The target was an anti-sigma factor antagonist from Actinomycetes.

Target sequence: MGEPAPLAITVDERAAEVVVSVVGQLDFGTTPELLRVAAPVVDSGRAVVLDLGRLSFCDSSGLSALVRLHKAAVAATGTLTLAALRPQVGATITATALDRLFTIVDEVPGTDSR

Starting minibinder sequence: MSLEEIVKDFYDVNKRIGDKYKESGDIDEFEKEVLEQKKKRGLNPELSRAWAIIAGAAFARMQGINSDEDYREIAEKVLEELEKAERENQ

All structures and changes in binding described here came from computation, not from experiment.

## Asn66→Tyr

The mutation Asn66→Tyr, in a loop of the binder, was predicted to destabilize the complex severely. In the starting design, Asn66 formed a hydrogen bond to the backbone of target Thr96. With tyrosine there, the binder could not be placed reliably on the target, so no new contacts could be assigned. The long phenolic side chain may have been too large for a site so near the target's main chain. The starting design remained the parent, the best design so far and the basis for the next variant.

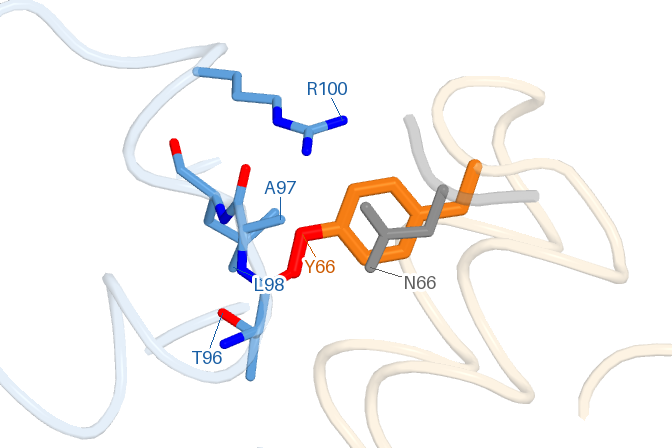
Asn66→Tyr, with the old side chain in gray, the new one in orange, and target Thr96, Ala97, Leu98 and Arg100 in blue. In every panel, a dashed line is a polar contact in that particular model; the discussion ignores those that don't recur across predictions.

## Val34→Thr

Predicted affinity decreased with Val34→Thr, in helix 2 of the binder. Valine made only glancing contact with target Ser60, and threonine made no persistent contact at all. The two side chains have nearly the same shape, but threonine carries a hydroxyl in place of a methyl group. That hydroxyl found no steady partner on the target, and may have added polarity where a nonpolar group fitted better.

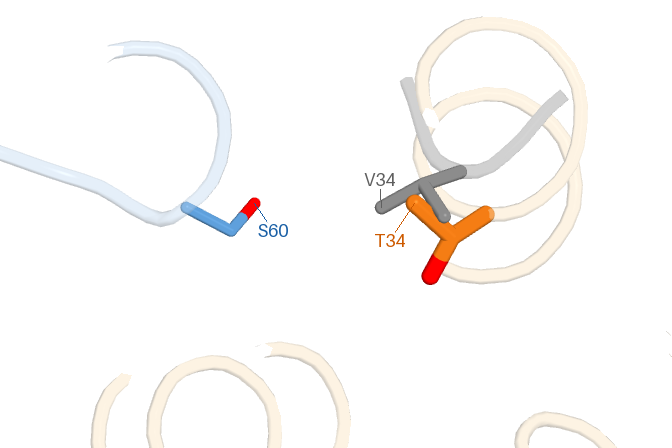
Val34→Thr, shown with target Ser60.

## Arg49→Glu

In helix 3, Arg49→Glu was predicted to weaken binding greatly. Arginine only grazed target Gln88; glutamate had no lasting contact, and the binder shifted on the target. The loss of so marginal a contact hardly explained the size of the effect. Arginine may have contributed indirectly, through electrostatics or by supporting the binder's own structure, in a way that a shorter, oppositely charged residue could not.

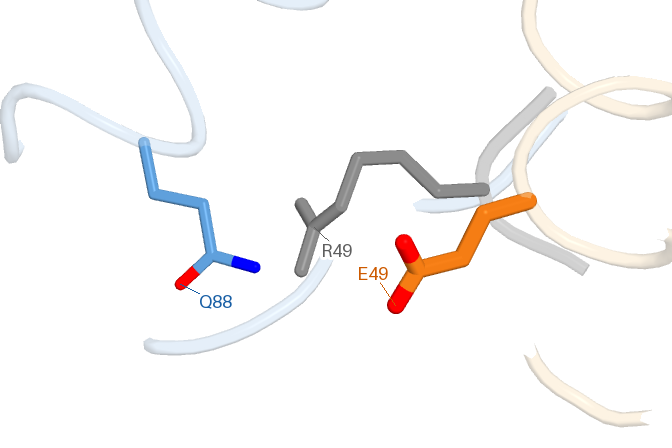
Arg49→Glu, shown with target Gln88.

## Ala57→Gln

Predicted binding was much weaker for Ala57→Gln, also in helix 3. The alanine methyl group lay just within reach of target Thr96, whereas the glutamine variant gave no dependable model of the complex. A small residue with little contact can still matter by letting two surfaces approach, and there was probably no room here for a long polar side chain.

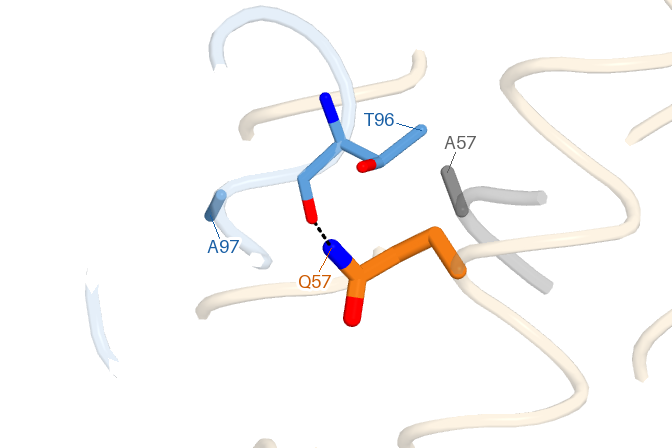
Ala57→Gln beside target Thr96 and Ala97.

## Asn66→His

The loop mutation Asn66→His was predicted to stabilize the complex, and this variant became the parent. Histidine preserved the hydrogen bond to the backbone of target Thr96 and also lay against target Ala97. Elsewhere, binder Ile53 gained contact with Thr96, while binder Ala60 drew back from target Leu98. The compact imidazole ring appeared to combine the hydrogen bonding of asparagine with extra packing surface, without the bulk of tyrosine.

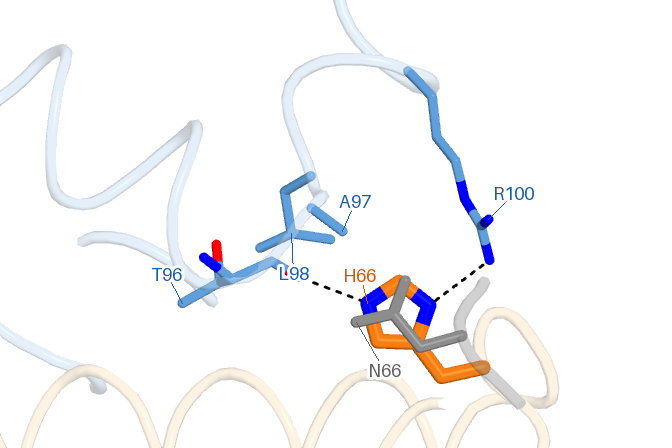
Asn66→His among target Thr96, Ala97, Leu98 and Arg100.

## Asp28→Ser

With Asp28→Ser in helix 2, predicted affinity was lower than that of the new parent. Aspartate had formed a salt bridge with target Arg68, but serine, shorter and uncharged, held no steady contact. The hydrogen bond from binder Glu31 to target Ser61 also disappeared. The ion pair may therefore have helped to position this stretch of helix as well as supplying an attraction of its own.

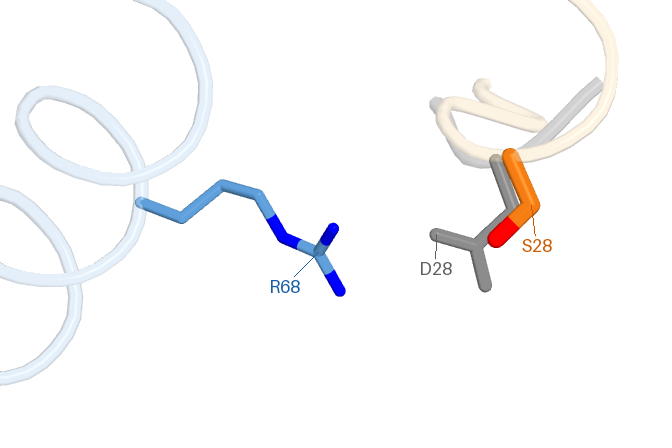
Asp28→Ser, shown with target Arg68.

## Ile53→Leu

Ile53→Leu, in helix 3, caused a large decrease in predicted affinity. Isoleucine rested against target Ala95 and Thr96. Leucine kept Ala95 but met Thr92 instead of Thr96, and a new hydrogen bond from binder Arg49 to Thr92 did not compensate. Because the two residues are isomers of similar hydrophobicity, the result pointed to shape: branching at the β-carbon seemed to fit this surface better than branching one carbon farther out.

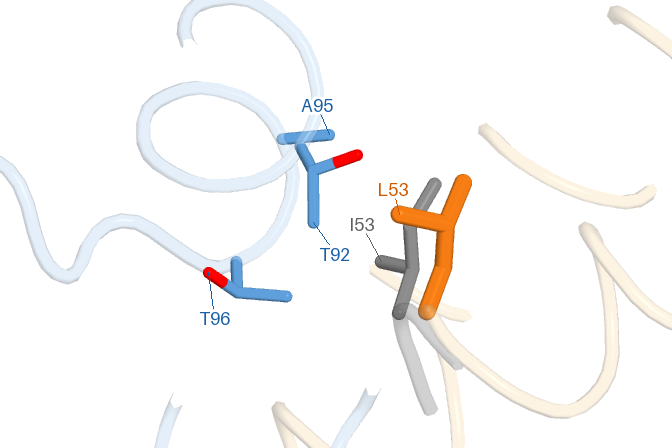
Ile53→Leu alongside target Thr92, Ala95 and Thr96.

## Arg49→Lys

The mutation Arg49→Lys was predicted to weaken binding. Neither the arginine in this parent nor the lysine replacing it touched the target consistently, so the contacts offered no explanation. Lysine retained the positive charge, which suggested that charge alone was insufficient and that the reach or hydrogen-bonding capacity of the guanidinium group also mattered.

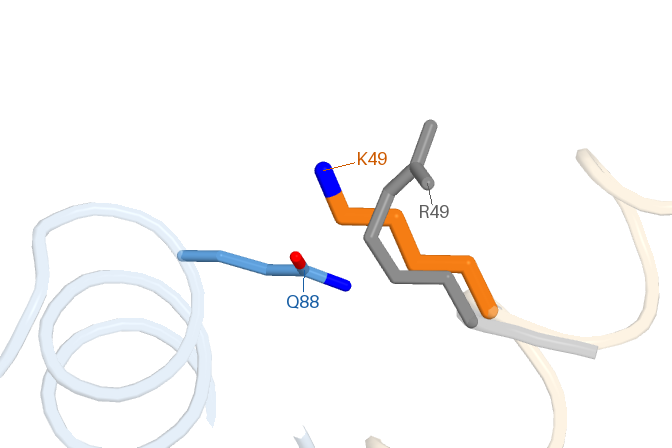
Arg49→Lys, shown with target Gln88.

## Ala60→Tyr

Predicted affinity was far lower after Ala60→Tyr, in helix 3. Alanine lightly touched target Leu98 in the parent, and no reliable binding arrangement emerged with tyrosine. An aromatic ring might in principle pack well against leucine, but only if space is available. Like position 57, one helical turn away, this site probably lay too close to the target to accept a large side chain.

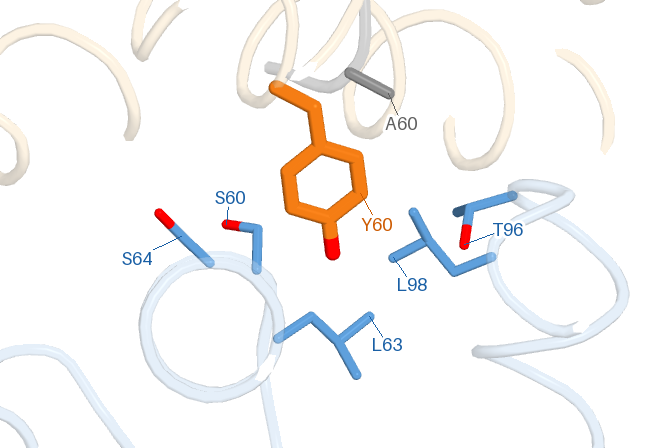
Ala60→Tyr with target Ser60, Leu63, Ser64, Thr96 and Leu98.

## Ile74→Gln

In helix 4, Ile74→Gln was predicted to destabilize the complex markedly. Isoleucine had packed against target Thr96 and Ala97, the same residues engaged by binder His66. The position of the glutamine variant on the target was uncertain. A likely cause was the exchange of a branched hydrocarbon, well suited to the methyl groups of threonine and alanine, for a flexible amide that is costly to bury without hydrogen bonds.

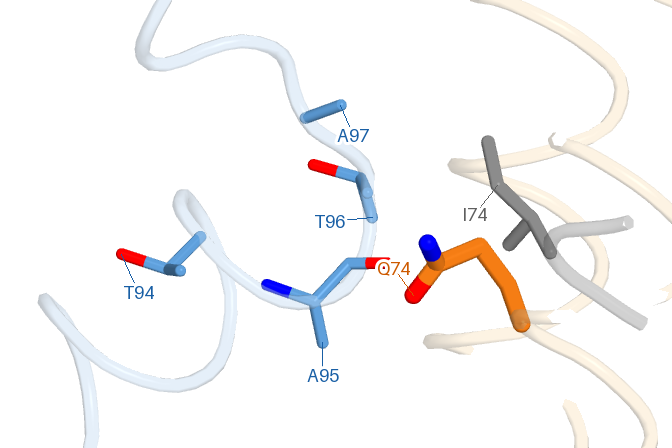
Ile74→Gln near target Thr94, Ala95, Thr96 and Ala97.

## Ala52→Asn

Predicted affinity increased with Ala52→Asn, in helix 3. Both alanine and asparagine lay against target Asp59, and no new hydrogen bond was evident, so the contacts did not reveal the source of the gain. A polar amide may simply have been a better neighbor for the carboxylate than a methyl group was. The mutation was carried forward, giving a parent with both Asn52 and His66.

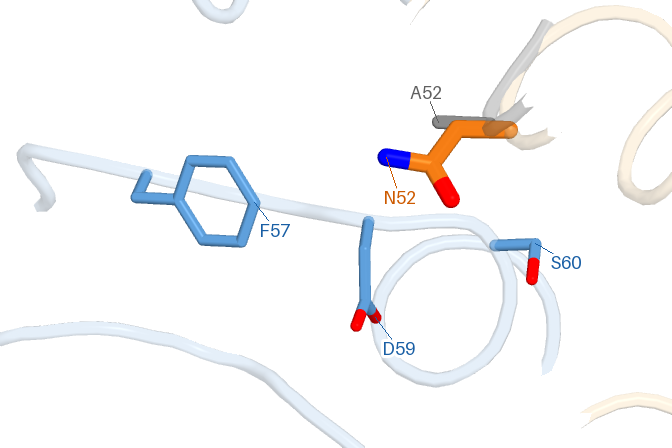
Ala52→Asn beside target Phe57, Asp59 and Ser60.

## Glu31→Trp

The helix 2 variant Glu31→Trp had far weaker predicted binding than this parent. Glutamate had hydrogen-bonded to target Ser61 and Ser64 while packing against target Phe28 and Ser61. Tryptophan left the complex without a well-defined geometry. A carboxylate can accept hydrogen bonds from neighboring serine hydroxyls; the indole ring could not fill that role and was probably too bulky for the site as well.

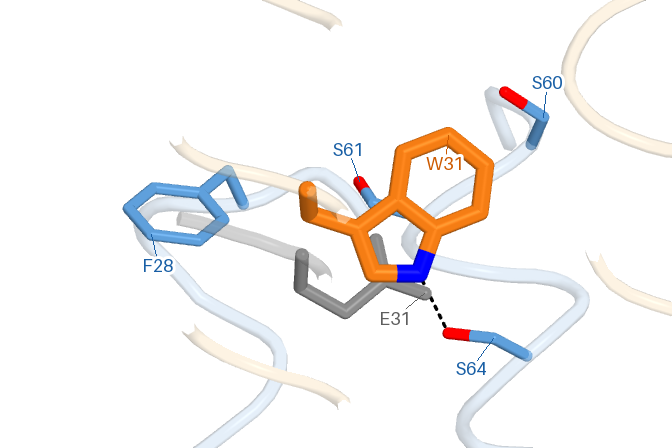
Glu31→Trp among target Phe28, Ser60, Ser61 and Ser64.

## Ala55→Thr

Ala55→Thr, in helix 3, left predicted affinity essentially unchanged. Alanine made only slight contact with target Ser60, whereas the larger threonine packed against it. The position thus appeared to have some spare room, although filling it brought no clear benefit, perhaps because the added contact was offset by threonine's lower helix propensity. The parent kept its alanine.

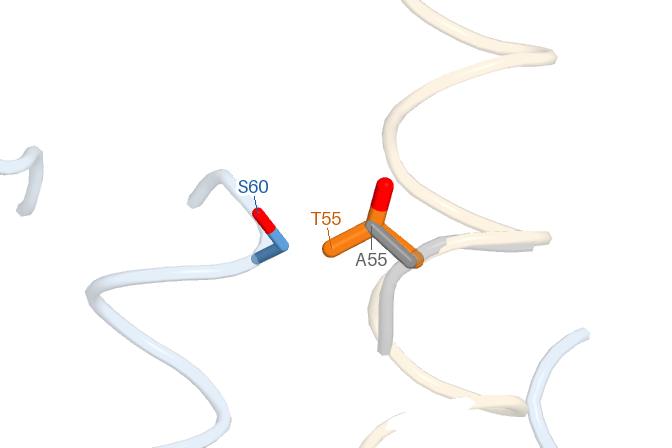
Ala55→Thr, shown with target Ser60.

## Ile65→Val

In the binder loop, Ile65→Val was predicted to weaken binding substantially. Isoleucine brushed a hydrophobic patch formed by target Val67, Leu98 and Leu101. Valine settled against Leu101 alone, and binder Ile74 gained contact with target Ala97. These changes did not readily account for so large a loss, although isoleucine, longer by one carbon, may have covered the patch more completely.

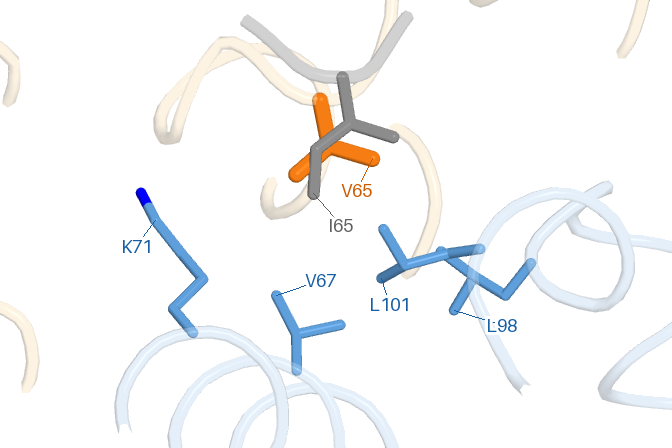
Ile65→Val with target Val67, Lys71, Leu98 and Leu101.

## His66→Tyr

Predicted affinity decreased sharply with His66→Tyr. Histidine had provided a hydrogen bond to the backbone of target Thr96 and packing against Ala97, but the tyrosine variant could not be positioned with any certainty. Tyrosine had behaved the same way in the starting design. The site therefore seemed to favor a compact hydrogen-bonding group, and an aromatic ring was not enough in itself.

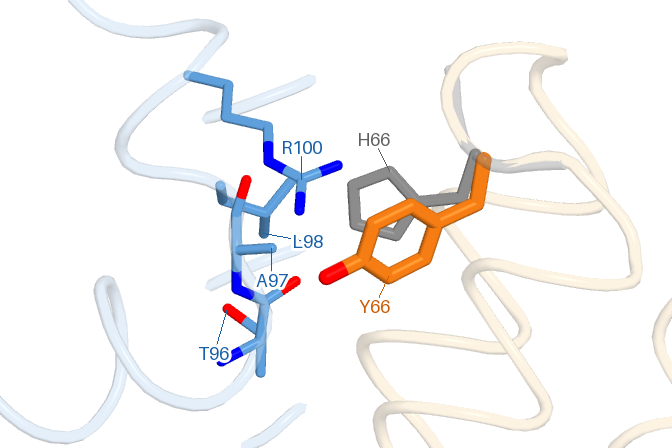
His66→Tyr, with the variant superimposed on the parent's pose, near target Thr96, Ala97, Leu98 and Arg100.

## Arg49→Met

For Arg49→Met, predicted binding was much weaker. Arginine made a marginal contact with target Ala91 in this parent, and methionine made none that persisted. Acidic, basic and nonpolar replacements had now all lowered predicted affinity. The series implied a preference for arginine itself, although direct contacts with the target did not show why.

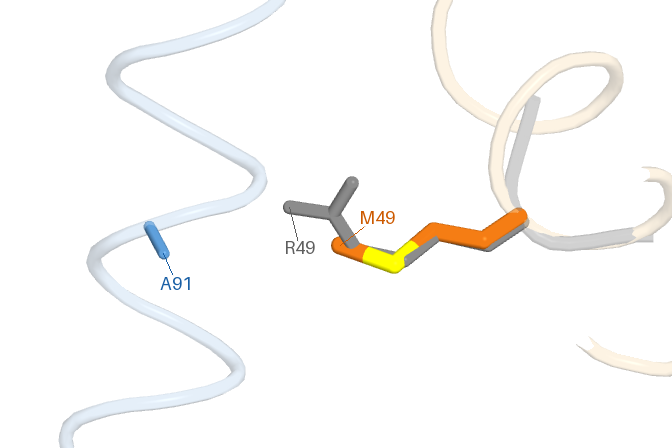
Arg49→Met, shown with target Ala91.

## Phe30→Arg

In helix 2, Phe30→Arg was predicted to strengthen binding, and the mutation was retained. Phenylalanine had no consistent contact with the target, whereas arginine formed a hydrogen bond to target Ser64, which was also a partner of binder Glu31. Packing increased elsewhere, as binder Phe59, Ile65 and Ile74 gained contact with target Arg68, Leu101 and Ala97, respectively. The long, flexible donor reached a hydroxyl that the phenyl ring had not used, and may have helped to seat the binder more closely.

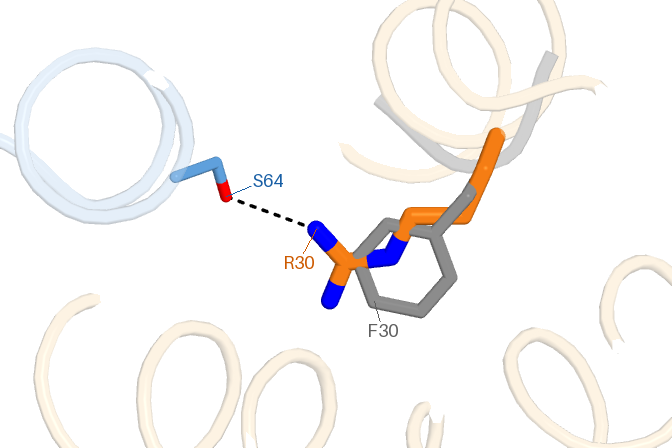
Phe30→Arg, shown with target Ser64.

## The final design and the target's preferences

The best design of the series was Phe30→Arg/Ala52→Asn/Asn66→His. Its predicted affinity was much higher than that of the starting design, and its interface was modeled with confidence.

Final sequence: MSLEEIVKDFYDVNKRIGDKYKESGDIDEREKEVLEQKKKRGLNPELSRAWNIIAGAAFARMQGIHSDEDYREIAEKVLEELEKAERENQ

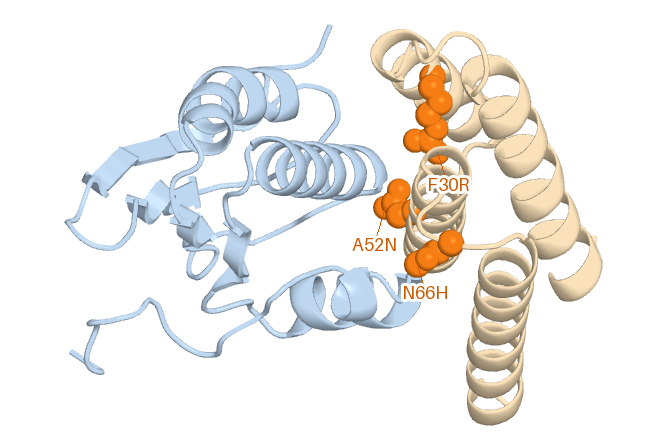
The whole final complex, with the target in pale blue, the binder in pale orange, and the side chains of Arg30, Asn52 and His66 as orange spheres.

The predictions favored a binder that met the target's serines and charged residues with complementary polar groups. On binder helix 2, this meant a carboxylate at position 31 for target Ser61 and Ser64, arginine at 30 for Ser64, and aspartate at 28 for Arg68. On helix 3, asparagine was preferred to alanine at 52, beside target Asp59. In the final model, binder Gln63 also hydrogen-bonded to target Lys71, binder Asp70 paired with target Arg100, and binder Phe59 lay across target Ser64, Val67 and Arg68, although no variant tested these positions.

Around target Ala95, Thr96, Ala97 and the nearby leucines, the predictions favored a close steric fit. Isoleucine was preferred at binder positions 53, 65 and 74, and histidine at 66, where it both bonded to the target backbone and added packing. Alanine was favored at 57 and 60, and arginine at 49 despite its sparse contacts, while position 55 accepted either alanine or threonine.

The changes to avoid, by the same predictions, were large side chains at binder positions 57 and 60, tyrosine at 66, loss of the acidic groups at 28 and 31, polar substitutes at 34 and 74, and replacement of Arg49. Even leucine at 53 or valine at 65, ordinarily conservative substitutes for isoleucine, carried a large cost in predicted affinity.